Engineer: The binder covers a patch of helix and loop on a TerB family tellurite resistance protein from Bacteroidales, with greasy side chains flanked by charged ones.

The target sequence is: MLTQNQKIAFTSILIEMANADGLIDARECVAVKKILSSLGVDNETFLLAREIPLPLAIDVMENASTEGKIFLAKKLVEVIDADEKVADTEIALLNAVAHRLKIDSYFK

The starting binder, a nanobody, is: QVQLVESVGGLVQPGDSLRLSCAASGPLFDHLSYAWFRQVPGKEREFVSHITADGRTDYADSVEGRFTISRDSAKRTVYLQMNTLAPEDTAAYYCAASGHKYKLLRGPSDFSSWGQGTLVTVSS

The two are predicted to dock like this:
């Protein structure tokens, strides 16, 4: 279960993934919205998440349970998988997040 | 980029079979497509085979019927089964990955991640 601060950080990282190549893709936006709705993320949480720098969001997620960290990685994959091509910038961001959160072994 | 590590190749006789493997790291194995290329010194990398994320395959004419590409989600590994090897198959073999999930591809520029290569020698 994610704390409120962890939900804010989680949301920030999802938004960053959707923007990783500098292009806004409508399919990725839909995927993000579905994930946030399933987590009960309200408008206040979303607005706060947009203000959080990525390094800070990752620092907050470092305190999440292993299950919470793996959940984040799986949802990032869902955002990436929303279109037919995985961009190199998306691969790089996902790998960096997985490394920083010490969950590489779950994907090796 | 995805880390790709090929198995040790080998020295074999004409007519032999050899299976190469390529271990892929990271959470995106099922979401990428993979290829094998080969290179003889002094020549450009030559397309060998491609497998899409949904399992469709393509082969160079020179290897079709003798080589088979496959992928194993549980092991996060791509394979190249090489049968009826001949001296002209001698090369460094490279595994490659592309973010284009469903498009069959043949060009080296379509692939952004590459293994270090492994030598296969078919002697006389």
């Amino acid at each position: 279960m994610l704390t409120q601060n962890q939900k804010i950080a989680f949301t920030s990282i999802l938004i960053e993934m959707a923007n990783a190549d500098g292009l806004i893709d409508a399919r990725e936006c839909v995927a993000v919205k579905k994930i946030l709705s399933s987590l009960g993320v309200d408008n206040e949480t979303f607005l706060l998440a947009r203000e959080i720098p990525l390094p800070l969001a990752i620092d907050v997620m470092e305190n999440a349970s292993t299950e919470g960290k793996i959940f984040l990685a799986k949802k990032l994959v869902e955002v990436i998988d929303a279109d037919e091509k995985v961009a190199d910038t998306e691969i790089a961001l996902l790998n960096a997040v997985a490394h920083r959160l010490k969950i590489d072994s779950y994907f090796k | 980029q995805v880390q790709l590590v090929e198995s040790v190749g080998g020295l074999v006789q004409p007519g032999d079979s050899l299976r190469l493997s390529c271990a892929a790291s990271g959470p995106l194995f099922d979401h990428l497509s993979y290829a094998w290329f080969r290179q003889v010194p002094g020549k450009e990398r030559e397309f060998v085979s491609h497998i899409t994320a949904d399992g469709r395959t393509d082969y160079a004419d020179s290897v079709e019927g003798r080589f088979t590409i496959s992928r194993d989600s549980a092991k996060r590994t791509v394979y190249l089964q090489m049968n009826t090897l001949a001296p002209e198959d001698t090369a460094a073999y490279y595994c490659a990955a592309s973010g284009h999930k469903y498009k069959l591809l043949r060009g080296p520029s379509d692939f952004s991640s590459w293994g270090q290569g492994t030598l296969v020698t078919v002697s006389s």

How do they meet?

Analyst: The structures and all effects on binding are computed, not measured. Numbering runs sequentially along each chain. The binder's CDR1 loop lies against target Val77, Ile80, Val86, Ile91, Leu94 and Phe107, while CDR3 follows the target loop from Asp83 to Val86. Each candidate is compared with the parent, the best design so far.

Engineer: Is the binder worse after Pro27→Leu in CDR1?

Analyst: No, it is predicted to bind about the same, so the parent stays. Proline rests on target Leu94 and Phe107, but leucine's contacts are unknown because this candidate's placement is uncertain.

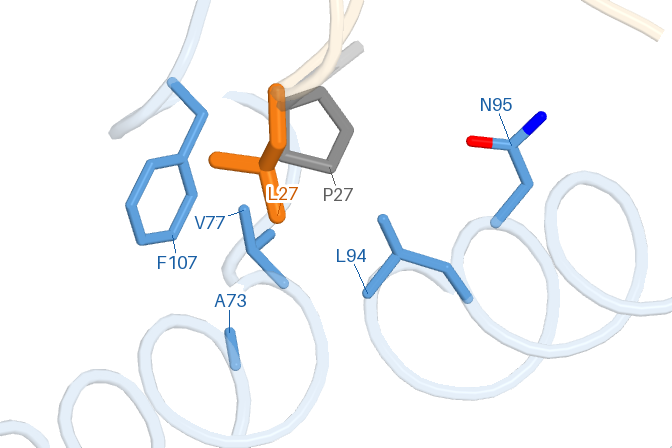
Pro27→Leu near target Leu94 and Phe107, with the old side chain gray, the new one orange and target residues blue. These views use one predicted model apiece and draw its polar contacts as dashes; a bond that most other predictions lack is treated as absent in the text.

Engineer: Does Pro27→Val lose affinity?

Analyst: No, it gains predicted affinity and becomes the parent. Valine keeps both hydrophobic partners and adds target Asn95, including a backbone hydrogen bond. That may outweigh the packing lost by binder Leu28 and His31.

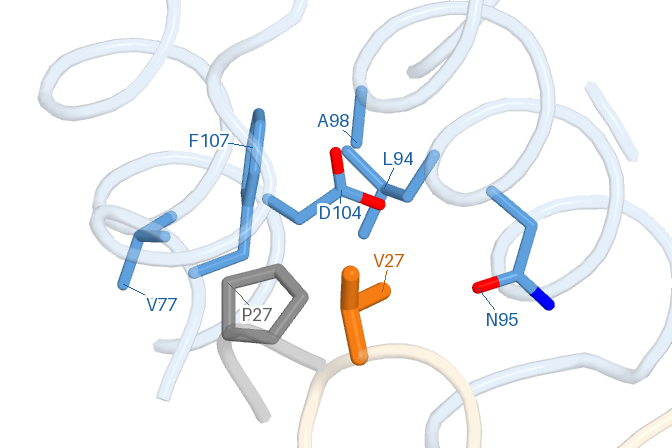
Pro27→Val beside target Leu94, Asn95 and Phe107.

Engineer: How would binding shift with Val27→Pro, Asp30→Ser and His31→Arg, all in CDR1?

Analyst: It is expected to strengthen, and all three carry forward. Arginine turns histidine's hydrogen bond with target Asp81 into a salt bridge, plausibly a better match for that acid. Proline gives up the Asn95 hydrogen bond but reaches target Ala98, and serine largely withdraws from target Lys108. Binder framework residue Arg76 also pairs with target Asp104. No single mutation can take the credit.

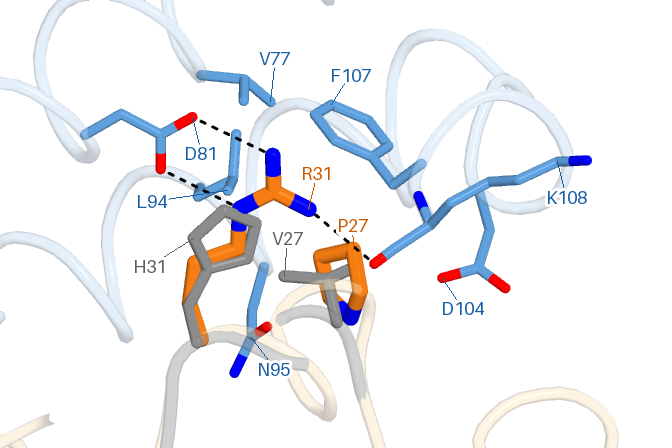
Val27→Pro and His31→Arg with target Asp81, Leu94, Asn95 and Phe107.

Engineer: Is Gly99→Arg with Tyr102→Thr, in CDR3, worth pursuing?

Analyst: No, predicted binding is worse despite new bonds. Arginine forms a salt bridge with target Asp88, and threonine hydrogen-bonds to target Glu84. However, arginine sits near the positive target Lys85, binder Ser112 loses Asp88, and binder Leu32 loses target Ile91. Those costs may outweigh the gains.

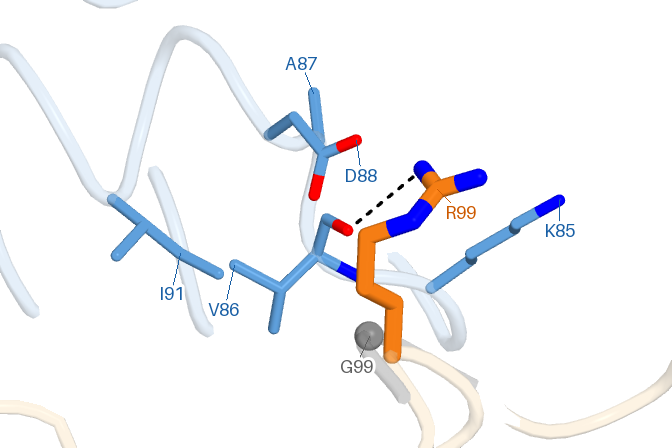
Gly99→Arg among target Lys85, Val86, Asp88 and Ile91.

Engineer: What is the expected outcome of Ser30→Thr, Leu32→Lys and Ser112→Asp?

Analyst: Binding is likely to be greatly impaired, and no reliable pose emerges. Lysine puts a charge where leucine meets target Val86 and Ile91, while aspartate replaces a hydrogen-bond partner of target Asp88 with a like charge. Either could be costly.

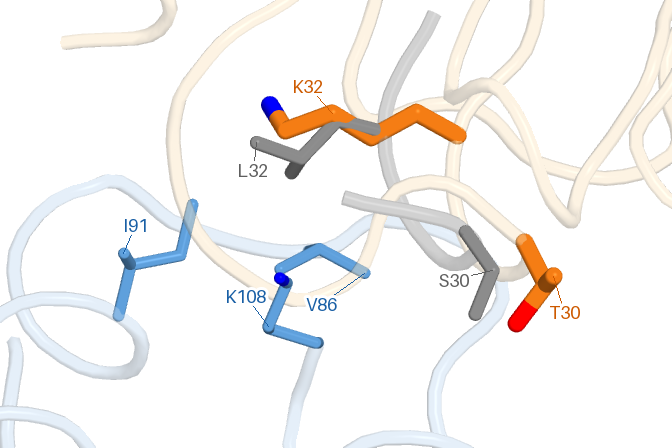
Leu32→Lys and Ser30→Thr with target Val86, Ile91 and Lys108.

Engineer: Does Tyr102→His make a worse binder?

Analyst: No, modelled binding is about the same, and the parent keeps tyrosine. Packing against target Glu84 gives way to a hydrogen bond with it, apparently an even trade.

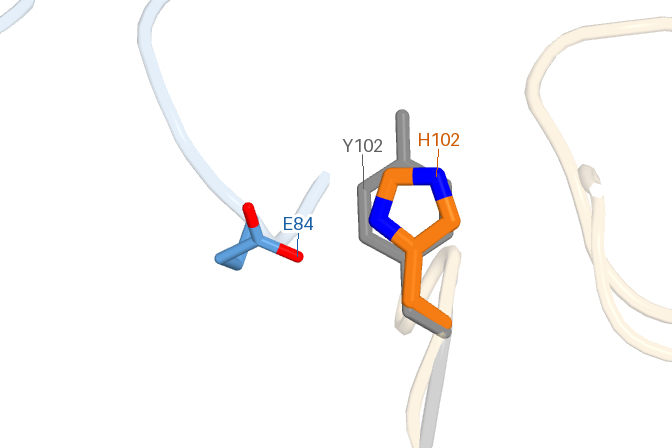
Tyr102→His beside target Glu84.

Engineer: Is affinity lost with Gly26→Asp, Pro27→Ile and Leu32→Glu?

Analyst: Yes, predicted affinity falls sharply, and the binder has no dependable placement. Glutamate brings charge to the greasy target Val86 and Ile91, and aspartate replaces a glycine that grazes the acidic target Asp104. Both look unfavorable, though isoleucine may contribute too.

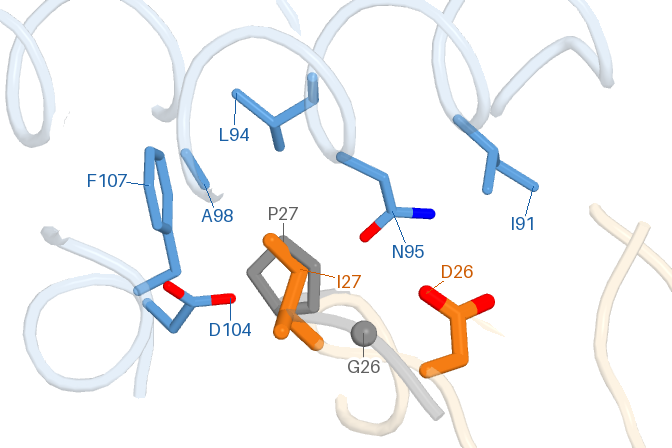
Pro27→Ile and Gly26→Asp near target Asn95, Asp104 and Phe107.

Engineer: What would Lys101→Ile and Tyr102→Phe in CDR3 do to binding?

Analyst: It is expected to weaken greatly, with the pose unresolved. The parent's lysine forms a salt bridge with target Asp81 and hydrogen-bonds to the backbone of target Ile80 and Asp83. An isoleucine side chain can do neither, which seems a bigger loss than tyrosine's hydroxyl.

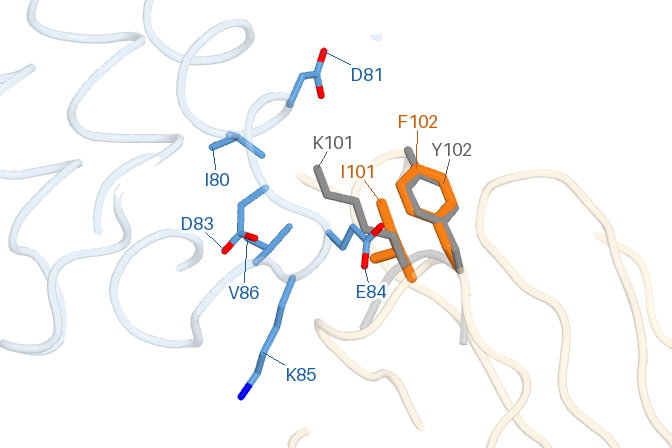
Lys101→Ile and Tyr102→Phe overlaid on the parent's pose, near target Ile80, Asp81, Asp83 and Glu84.

Engineer: Is Gly26→Phe with Leu28→Ile worth pursuing?

Analyst: Yes, it is predicted to bind far better and becomes the parent. Phenylalanine packs against target Ile91, where glycine offers no side chain. Residue 28 leaves Ile91, keeps target Ile80 and Leu94, and adds target Val86 and Phe107. Binder Arg31 also gains target Ile80, although binder Pro27 loses Leu94 and binder Lys101 loses Val86. Together, the two mutations seem to cover the hydrophobic patch better.

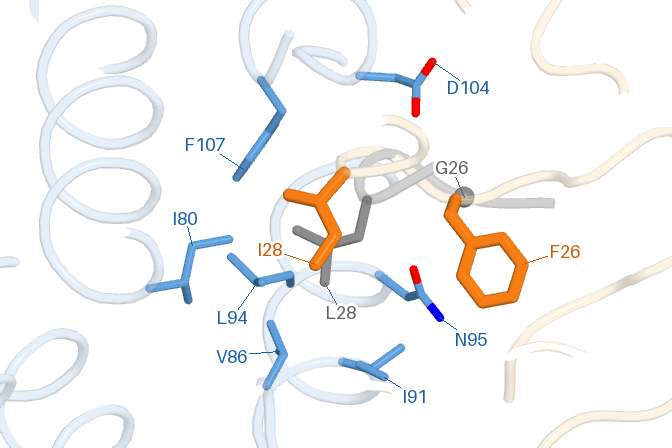
Leu28→Ile and Gly26→Phe against target Ile80, Val86, Ile91, Leu94 and Phe107.

Engineer: What is the outlook for Arg31→Val with His100→Glu?

Analyst: Predicted binding is severely impaired. Valine touches target Ile80 and Val86, but gives up arginine's salt bridge to target Asp81 and its hydrogen bond to the target Lys108 backbone. Glutamate gains a salt bridge with target Lys85, which histidine only leans on, but that apparently cannot compensate.

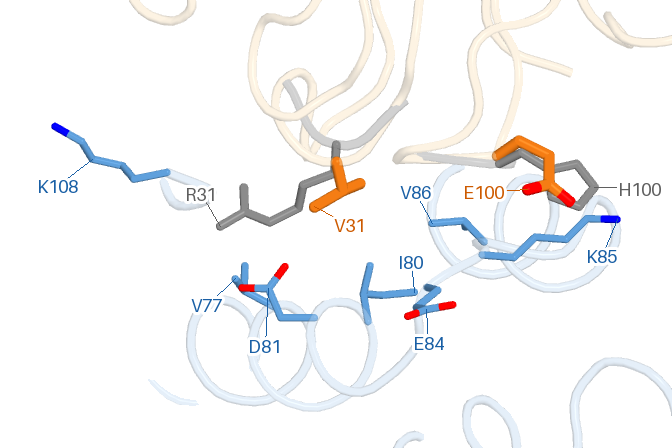
Arg31→Val and His100→Glu with target Ile80, Asp81, Lys85 and Lys108.

Engineer: Is the binder worse after Ile28→Val, Gly99→Asp and Ser112→Gly?

Analyst: Yes, far worse in the prediction, with no trustworthy pose. Valine shortens a central hydrophobic contact, glycine removes the hydroxyl that bonds to target Asp88, and aspartate brings negative charge near that same acid. Their shares cannot be separated.

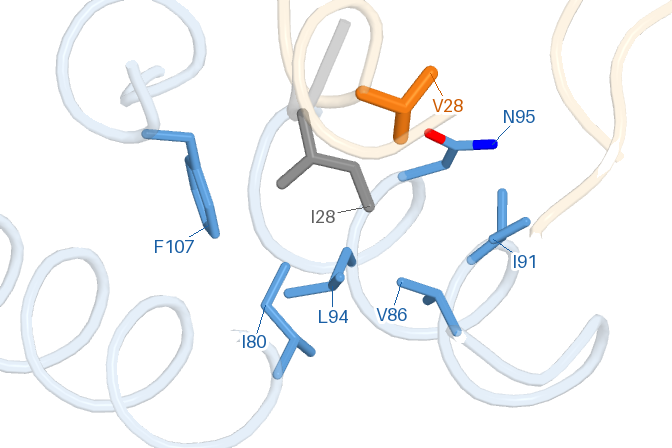
Ile28→Val overlaid on the parent's pose, among target Ile80, Val86, Leu94 and Phe107.

Engineer: Do Pro27→Ala, Leu32→Ile and Gly99→Asp cost affinity?

Analyst: Yes, a large loss is predicted, and the placement is uncertain. Alanine offers less surface to target Ala98 and Phe107, and isoleucine reshapes the contact with target Val86 and Ile91. Aspartate might also disturb the backbone hydrogen bond between binder Gly99 and Val86.

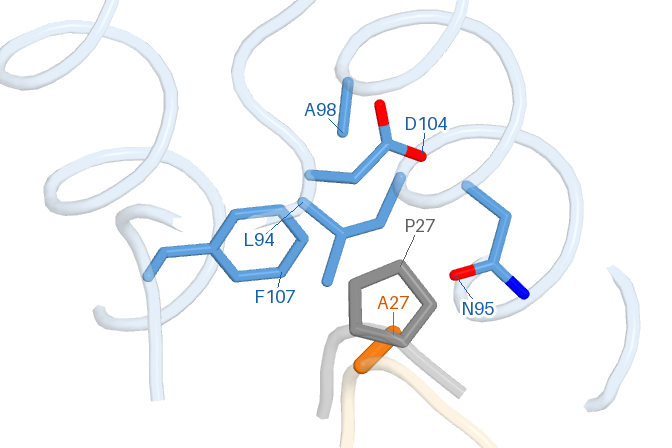
Pro27→Ala near target Asn95, Ala98 and Phe107.

Engineer: How would binding move with Phe26→Asn, Pro27→Val and Ser112→Asn?

Analyst: It is expected to weaken. Valine again hydrogen-bonds through the backbone to target Asn95 and touches more residues than proline. But binder Asn26 only brushes target Ile91, and binder Asn112 meets target Asp88 without serine's hydrogen bond. Since valine alone helps in the starting design, the asparagines are the likelier cause.

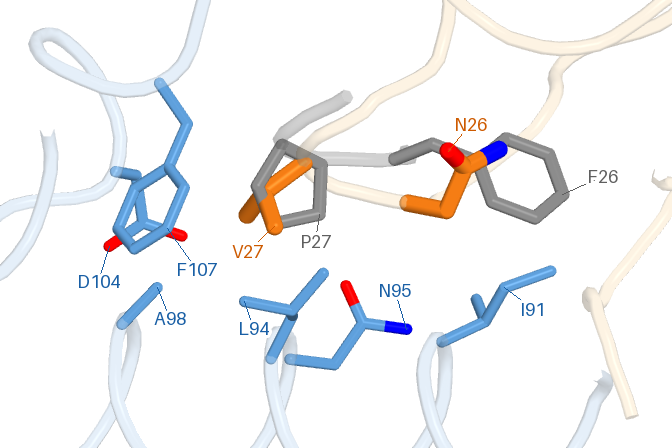
Pro27→Val and Phe26→Asn near target Ile91, Asn95 and Phe107.

Engineer: Is Arg31→Phe worth taking further?

Analyst: No, it is predicted to bind far worse and finds no convincing pose. This mutation stands alone, so the loss traces to position 31. A ring might pack against target Val77 and Ile80, but like valine it cannot pair with target Asp81 or hydrogen-bond to Lys108. Greasiness alone seems insufficient here.

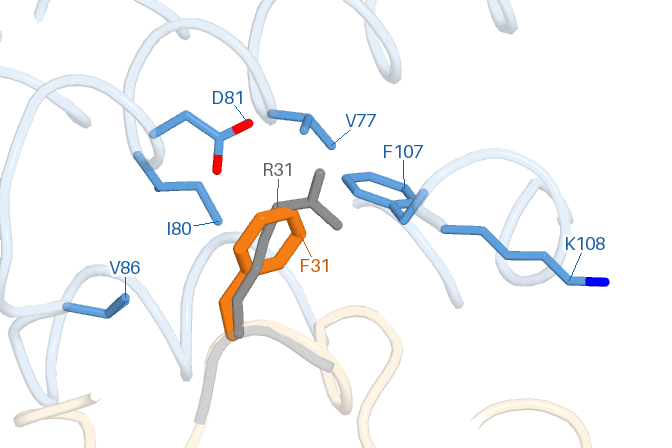
Arg31→Phe overlaid on the parent's pose, near target Val77, Ile80, Asp81 and Lys108.

Engineer: What do you expect from Leu32→Gly with Tyr102→Phe?

Analyst: Binding is likely to be much poorer, and the pose is undetermined. Glycine removes the side chain covering target Val86 and Ile91, whereas phenylalanine keeps a ring for target Glu84. Losing leucine looks more serious, though Tyr102→Phe is never tried alone.

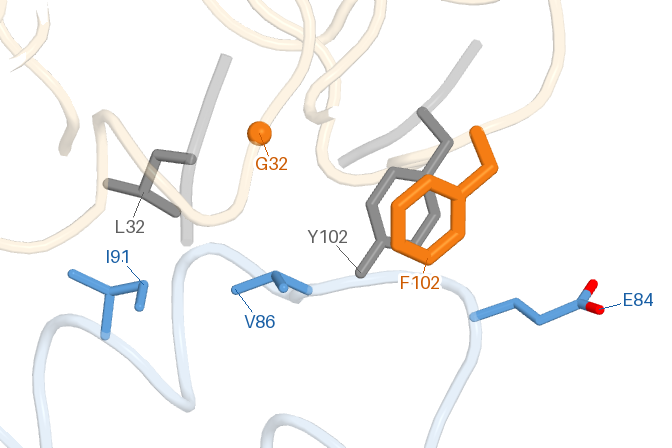
Tyr102→Phe and Leu32→Gly with target Glu84, Val86 and Ile91.

Engineer: Do Ser30→Tyr, Leu32→Ala and Gly99→Ser make a worse binder?

Analyst: Yes, modelled binding is far worse, without a credible pose. Alanine is probably too short to span target Val86 and Ile91. Tyrosine adds bulk near target Lys108, and serine adds a side chain where the backbones meet, so either may contribute.

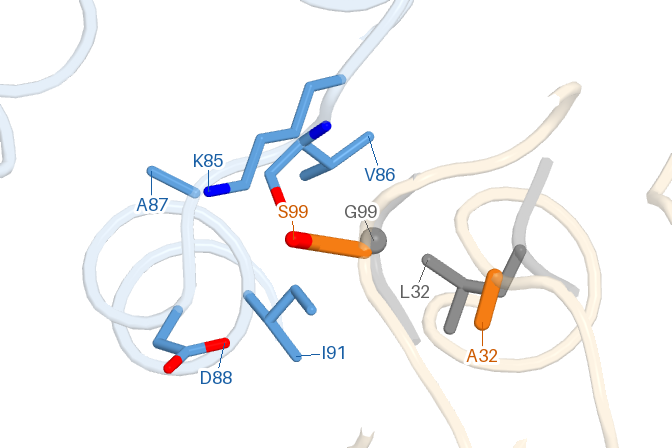
Gly99→Ser and Leu32→Ala overlaid on the parent's pose, near target Val86, Asp88 and Ile91.

Engineer: Does Pro27→Ile with Leu32→Val lose affinity?

Analyst: Yes, a great deal of predicted affinity. Isoleucine trades target Ala98 for Leu94, while valine loses target Val86 and scarcely reaches Ile91. Binder Ile28 and Arg31 both leave target Ile80, suggesting that CDR1 as a whole sits less snugly.

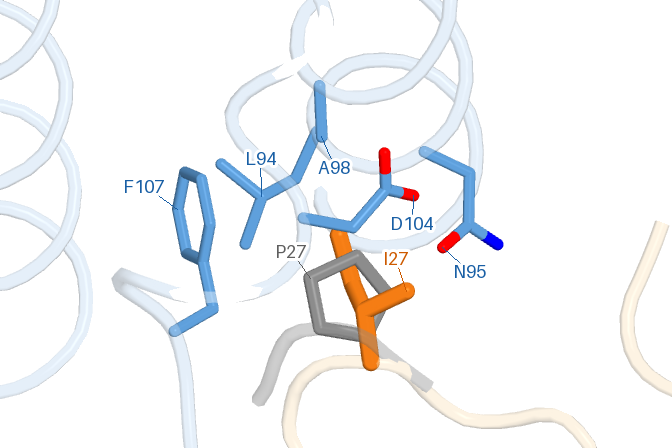
Pro27→Ile beside target Leu94, Asn95, Ala98 and Phe107.

Engineer: How would binding respond to Gly99→Tyr and Lys101→Arg?

Analyst: It is expected to weaken sharply, with no clear placement. Tyrosine may crowd the backbone pairing with target Val86. Arginine keeps the charge, but its broader tip may not reproduce lysine's hydrogen bonds to the target backbone at Ile80 and Asp83.

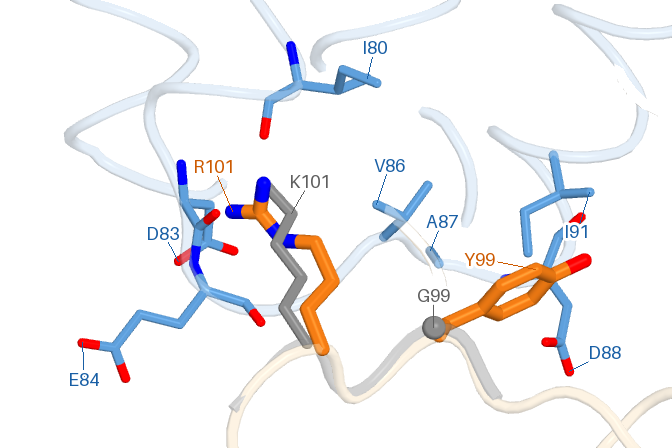
Lys101→Arg and Gly99→Tyr overlaid on the parent's pose, near target Ile80, Asp83 and Val86.

Engineer: Which design comes out best overall?

Analyst: The one carrying Gly26→Phe, Leu28→Ile, Asp30→Ser and His31→Arg, with proline restored at 27. It is predicted to bind far better than the start, with a confidently modelled interface.

Its sequence is: QVQLVESVGGLVQPGDSLRLSCAASFPIFSRLSYAWFRQVPGKEREFVSHITADGRTDYADSVEGRFTISRDSAKRTVYLQMNTLAPEDTAAYYCAASGHKYKLLRGPSDFSSWGQGTLVTVSS

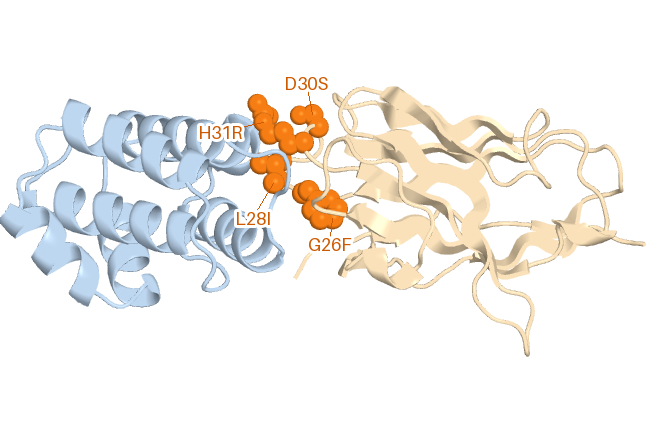
The final complex, with the target pale blue, the binder pale orange and side chains that differ from the start as orange spheres.

Engineer: So what does this target want from a binder?

Analyst: The predictions favor hydrophobic CDR1 side chains over target Ile80, Val86, Ile91, Leu94 and Phe107: phenylalanine at 26, proline or valine at 27, isoleucine at 28 and leucine at 32. Around that patch, they favor binder Arg31 paired with target Asp81, and retain binder Arg76 opposite target Asp104.

In CDR3, they favor Gly99 and Lys101 bonding to the target backbone and Ser112 bonding to target Asp88, while position 102 accepts tyrosine or histidine.

They argue against a hydrophobic replacement for Arg31. Shrinking or charging Leu32, or adding a side chain at 99, also looks risky, though that evidence comes only from combined mutations. A new salt bridge is no guarantee of better predicted binding when existing contacts are lost along with it.